The target is a peptidase A2 domain-containing protein from Saganbacteria, possibly represented here by a single domain.

Target sequence: MITFKYRKEKNKFGKTIFRPVADIVLNSNDNSIEVGMYIDSGADVSLIPLSIGLALGFSQEASEIREMKGISSEPIPYVLKEVNFIFNNYKFKGKVAWALIEEIPILLGRMDIFTRFKIIFDESEKVINFVPKF

Starting minibinder: MEEYERRIRFFFQGIDVTFYIYPNYFIIYLDNGDPFKFKKEDYEISPHLDDLLSDLSEDKRKELSKIIRSLVKLFLFRR

All structures and binding effects described here are computed, and none has been measured.

## Trial 1: positions 6 and 10

Should p.Arg6Thr and p.Phe10Gln be adopted in the binder, the target is predicted to be held far more weakly. In the starting design's first strand, Arg6 lies near the like-charged target Arg7, and Phe10 rests against target Ile33. The variant cannot be placed reliably. Polar glutamine plausibly makes a poor partner for isoleucine, though neither substitution is tested alone. The starting design remains the current lead.

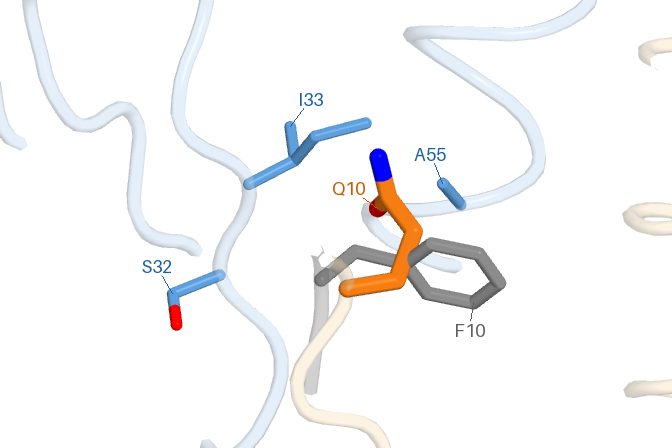
Binder p.Phe10Gln, overlaid on the earlier pose near target Ser32, Ile33 and Ala55, with the old side chain gray, the new one orange and target residues blue. In every panel, a dashed line is a polar contact in that particular model; only those that persist from model to model count as bonds in the text.

## Trial 2: position 78

Relative to the current lead, p.Arg78Met strengthens the predicted association and is carried forward. Neither side chain, at the end of the binder's second helix, touches the target steadily. Binder Phe10 now also reaches target Ala55, so the benefit may be indirect.

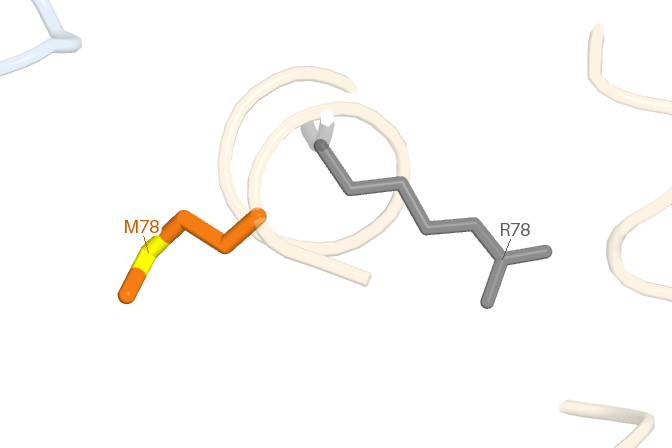
Binder p.Arg78Met, with the old binder overlaid on the new pose and no target residue close enough to draw.

## Trial 3: positions 11 and 66

With p.Phe11Trp and p.Lys66Arg, predicted binding suffers, and both are dropped. Binder Phe11 makes a backbone-to-backbone hydrogen bond with target Ser32, while Lys66, in the second helix, leans on target Leu54. Both replacements are larger, but the variant's pose is too uncertain to show whether bulk is the problem.

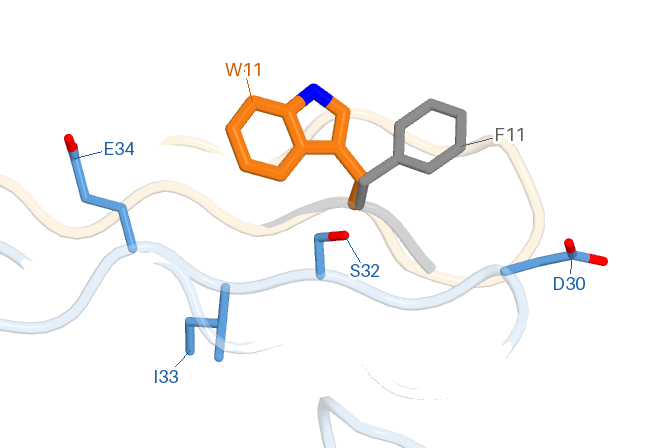
Binder p.Phe11Trp near target Asp30, Ser32, Ile33 and Glu34.

## Trial 4: positions 12 and 77

Should p.Phe12Met and p.Phe77Tyr be adopted, a much weaker hold is expected, so the current lead stands. Binder Phe12 lies against target Asn31 and Ala55, and Phe77 against target Glu103. No dependable pose emerges. Flexible methionine may fill the space less well than a rigid ring, but the tyrosine's added hydroxyl could also matter.

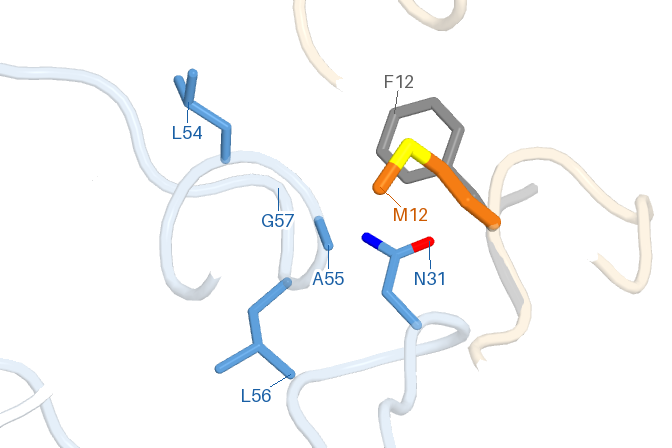
Binder p.Phe12Met, overlaid on the earlier pose near target Asn31, Leu54 and Ala55.

## Trial 5: positions 6 and 74

Relative to the current lead, p.Arg6Phe with p.Leu74Val greatly weakens the modelled association, and neither is kept. The new contacts are unresolved. Removing the charge near target Arg7 might seem helpful, but binder Leu74 touches target Pro49 and Glu102, and valine is both shorter and less suited to a helix.

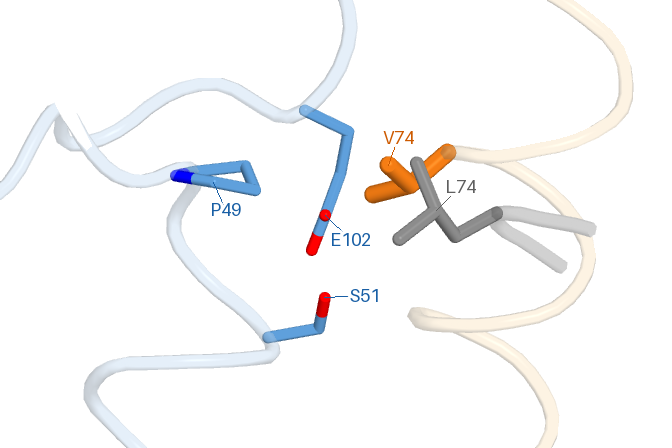
Binder p.Leu74Val near target Pro49, Ser51 and Glu102.

## Trial 6: position 13

With p.Gln13Lys, predicted binding improves, and the variant becomes the current lead. This binder loop residue keeps its backbone hydrogen bond to target Asn31, an interaction that needs no particular side chain. Elsewhere, binder Arg6 settles against target Arg7. These contacts do not clearly explain the gain.

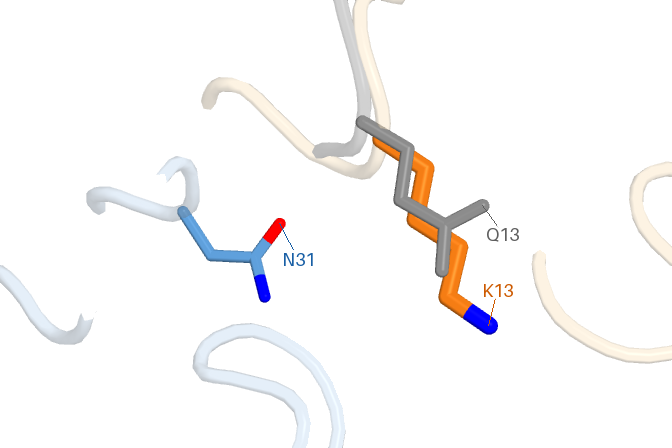
Binder p.Gln13Lys beside target Asn31.

## Trial 7: positions 74 and 77

Should p.Leu74Ile and p.Phe77His be adopted, the modelled hold becomes far weaker, and both are set aside. In the current lead, binder Leu74 meets target Pro49 and Ile52, whereas isoleucine meets Leu50, Ser51 and Glu102. Binder Phe77 covers target Glu103 and Ile104, but the smaller, more polar histidine finds no steady partner. Binder Arg6, Phe12 and Lys66 also lose their packing against target Arg7, Ala55 and Leu54, respectively, suggesting a shift across the whole interface.

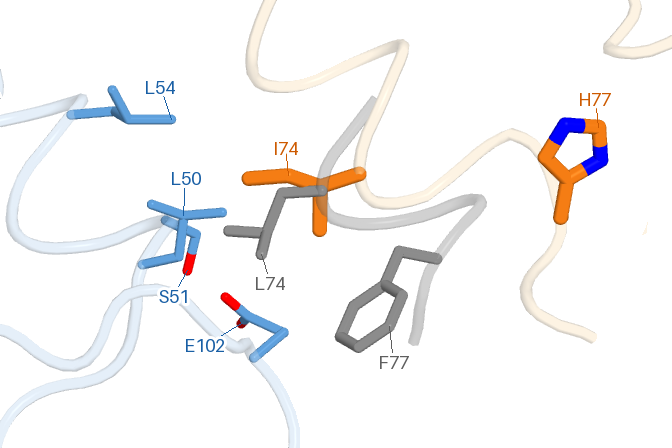
Binder p.Leu74Ile and p.Phe77His near target Leu50, Ser51, Leu54 and Glu102, with the old binder overlaid on the new pose.

## Trial 8: positions 7, 10 and 13

Relative to the current lead, p.Arg7Ala, p.Phe10Met and p.Lys13Phe sharply weaken the predicted association and are discarded. Alanine cannot reproduce binder Arg7's salt bridge with target Glu34, methionine removes the ring lying on target Ile33 and Ala55, and phenylalanine puts a hydrophobic group beside target Asn31. Any of these could contribute, and the variant has no trustworthy pose.

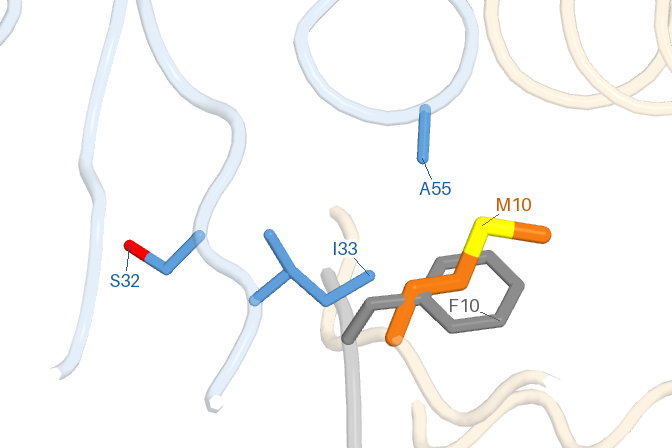
Binder p.Phe10Met near target Ser32, Ile33 and Ala55.

## Trial 9: positions 67, 71 and 74

With p.Ile67Leu, p.Leu71Asn and p.Leu74Gln, computed binding suffers severely, leaving the current lead in place. Along one face of the binder helix, Ile67 contacts target Leu54 and Ala55, Leu71 contacts Ser51, and Leu74 contacts Pro49 and Ile52. The variant's placement is uncertain, but amides probably suit this largely nonpolar patch poorly, since burying them costs hydrogen bonds to water.

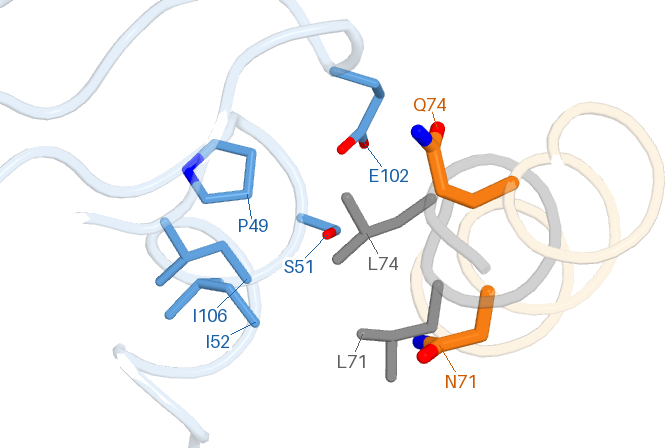
Binder p.Leu74Gln and p.Leu71Asn, overlaid on the earlier pose near target Pro49, Ser51, Ile52 and Glu102.

## Trial 10: positions 9 and 66

Should p.Arg9Phe and p.Lys66Asp be adopted, the target is expected to be held much more weakly, so neither is retained. Binder Arg9 pairs its backbone with target Glu34 and lies against that acidic residue, while binder Lys66 touches target Leu54. No reliable pose results. Phenylalanine offers the glutamate no complementary charge, and aspartate lacks lysine's long hydrocarbon stem, so either could be responsible.

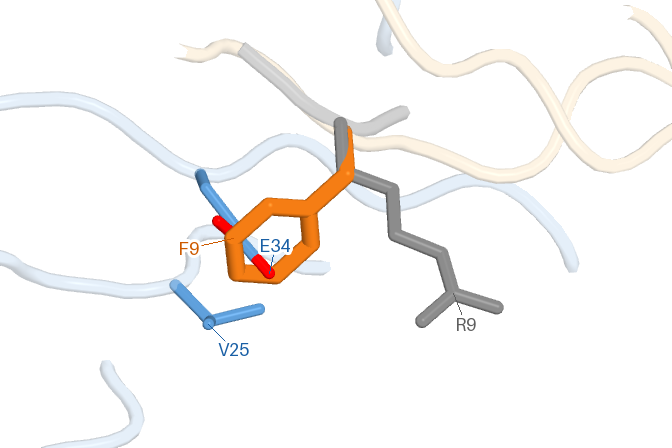
Binder p.Arg9Phe, overlaid on the earlier pose near target Val25 and Glu34.

## Trial 11: position 8

Relative to the current lead, p.Ile8Val leaves the predicted association about the same and is not taken up. Valine, likewise branched and comfortable in a strand, still meets target Ile33, so the extra carbon appears dispensable. Binder Met78 gains contact with target Ile106, while binder Arg6 loses a salt bridge with target Glu9.

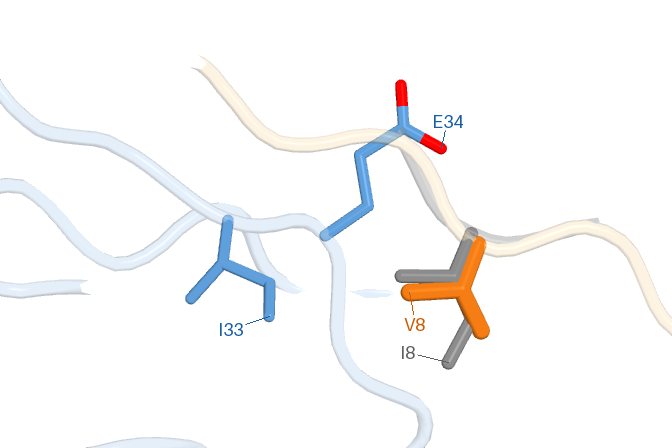
Binder p.Ile8Val near target Ile33 and Glu34.

## Trial 12: position 70

With p.Ser70Asn, predicted binding suffers greatly, and the current lead stays. In the binder helix, serine touches target Ser51, and the larger asparagine keeps that contact while also reaching target Leu54. An added contact need not be favorable, but the contacts alone do not account for so large a drop.

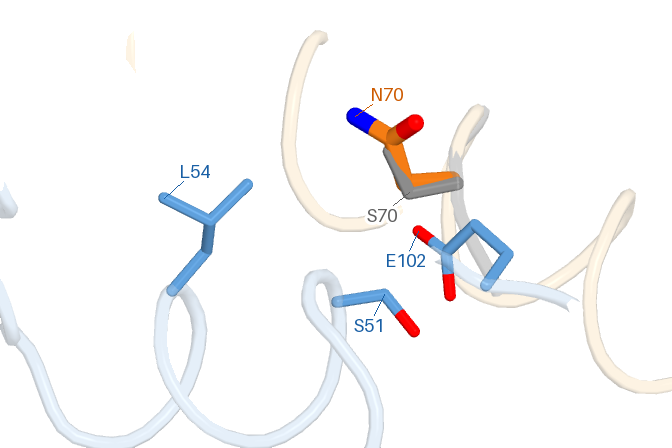
Binder p.Ser70Asn near target Ser51, Leu54 and Glu102.

## Trial 13: positions 10, 12 and 67

Should p.Phe10Ile, p.Phe12Tyr and p.Ile67Ala be adopted, the computed hold is far weaker, and all are dropped. The original binder residues converge on target Ala55 from strand and helix. Shrinking two and adding a hydroxyl to the third probably disrupts a shared hydrophobic cluster, although the variant cannot be positioned with confidence.

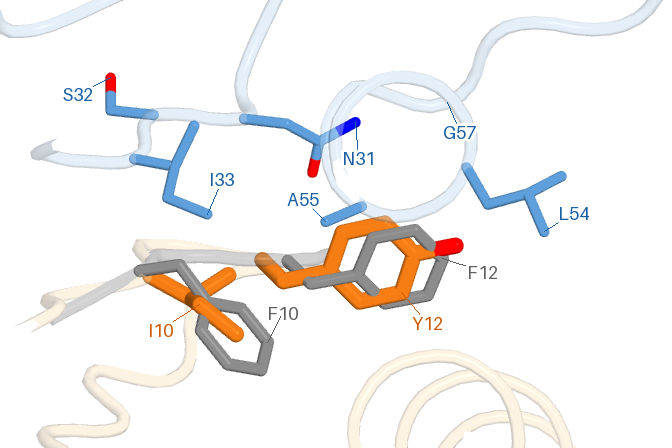
Binder p.Phe12Tyr and p.Phe10Ile near target Asn31, Ile33, Leu54 and Ala55.

## Trial 14: positions 6, 11 and 77

Relative to the current lead, p.Arg6His, p.Phe11Leu and p.Phe77Tyr weaken the modelled association and are not kept. Binder Arg6 lies against target Arg7 and forms a salt bridge with Glu9, whereas the shorter histidine engages neither steadily. Binder Leu11 preserves the backbone bond to target Ser32. Binder Tyr77 keeps target Glu103 but loses Ile104. The losses at opposite ends of the interface offer the likeliest explanation.

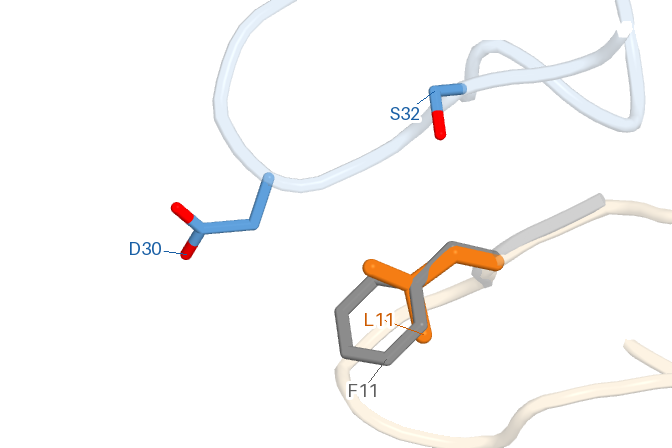
Binder p.Phe11Leu near target Asp30 and Ser32.

## Trial 15: position 77

With p.Phe77Ala, predicted binding suffers heavily, so the current lead is unchanged. The binder's ring spans target Glu103 and Ile104, while alanine only grazes Glu103. Because this substitution is made alone, it is direct evidence that the position matters, most likely through the surface a large side chain covers.

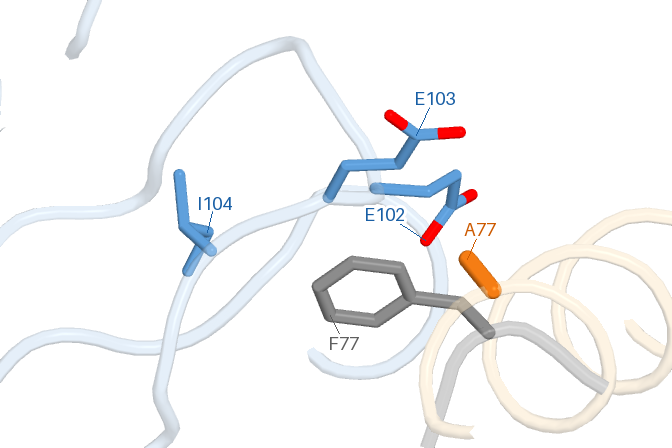
Binder p.Phe77Ala near target Glu102, Glu103 and Ile104.

## Trial 16: positions 11 and 77

Should p.Phe11His and p.Phe77Trp be adopted, the target is predicted to be held more tightly, and the pair enters the current lead. Binder His11 retains the backbone bond to target Ser32, and Trp77 retains target Glu103 and Ile104. The broader indole may cover that loop better, or histidine may better suit its polar neighbor, but their contributions cannot be separated.

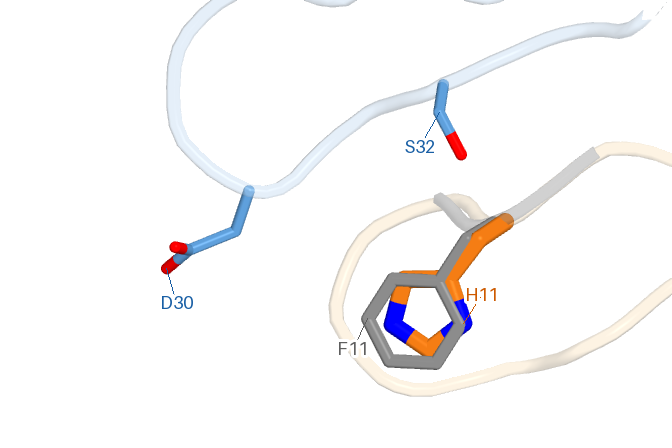
Binder p.Phe11His near target Asp30 and Ser32.

## Trial 17: positions 8, 21 and 70

Relative to the current lead, p.Ile8Val, p.Ile21Ser and p.Ser70Asn strengthen the predicted association, and all are carried forward. Binder Val8 still meets target Ile33, and position 21, in the second strand, has no steady target contact before or after. Binder Asn70 keeps target Ser51 and exchanges serine's hydrogen bond to Glu102 for packing against it. Binder Lys73 and Met78 gain target Glu103 and Ile106, respectively, while Phe12 loses Asn31.

In the earlier background, p.Ile8Val alone was about neutral and p.Ser70Asn alone was strongly unfavorable. The gain may therefore depend on Ser21, on the newly acquired His11 and Trp77, or on the combination.

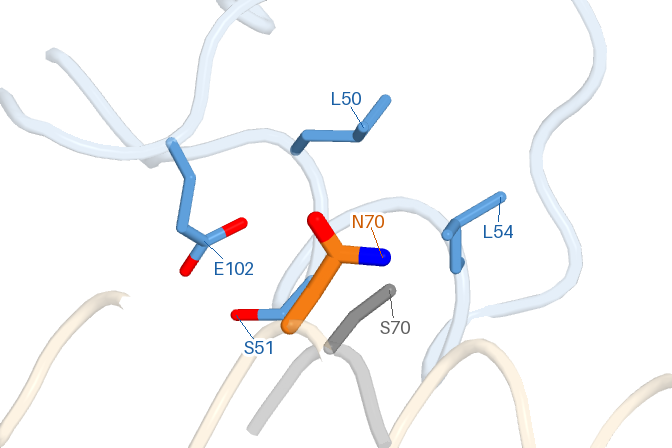
Binder p.Ser70Asn near target Leu50, Ser51, Leu54 and Glu102.

## What the predictions favor

The design from trial 17 is the best overall, with a confidently modelled interface and far better predicted binding than the start.

Final minibinder: MEEYERRVRFHFKGIDVTFYSYPNYFIIYLDNGDPFKFKKEDYEISPHLDDLLSDLSEDKRKELSKIIRNLVKLFLWMR

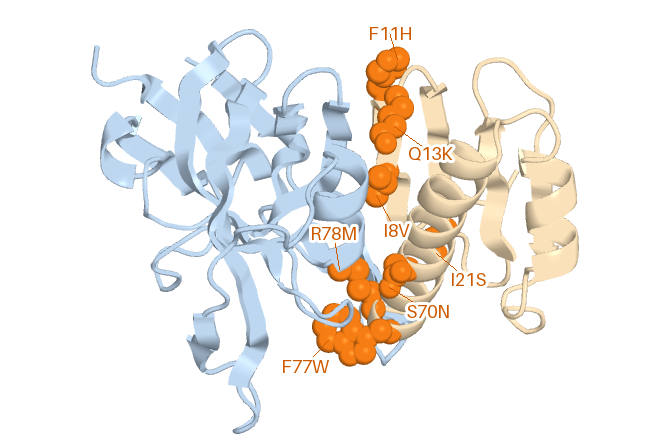
The final complex, with the target pale blue, the binder pale orange and side chains that differ from the start as orange spheres.

The predictions favor a binder strand paired along the target's, with backbone hydrogen bonds from binder Arg9, His11 and Lys13 to target Glu34, Ser32 and Asn31. Long, positive side chains suit its charged end, where binder Arg7 and Arg9 bridge to target Glu34 and binder Arg6 to Glu9. Valine or isoleucine at binder position 8 serves against target Ile33, while Phe10, Phe12 and Ile67 gather around target Ala55.

On the binder helix, the predictions favor Lys66 against target Leu54, leucines at 71 and 74 against target Ser51 and Pro49, and a large aromatic at 77, finally tryptophan, across target Glu103, Ile104 and Pro105. Methionine is preferred to arginine at binder position 78, near target Ile106, and lysine to glutamine at 13. Asparagine at 70 is supported only in its final context.

The clearest thing to avoid is a small side chain at binder position 77. Shrinking the hydrophobic cluster, making the helix face polar and removing the strand's arginines also appear unfavorable, though that evidence comes only from combined substitutions.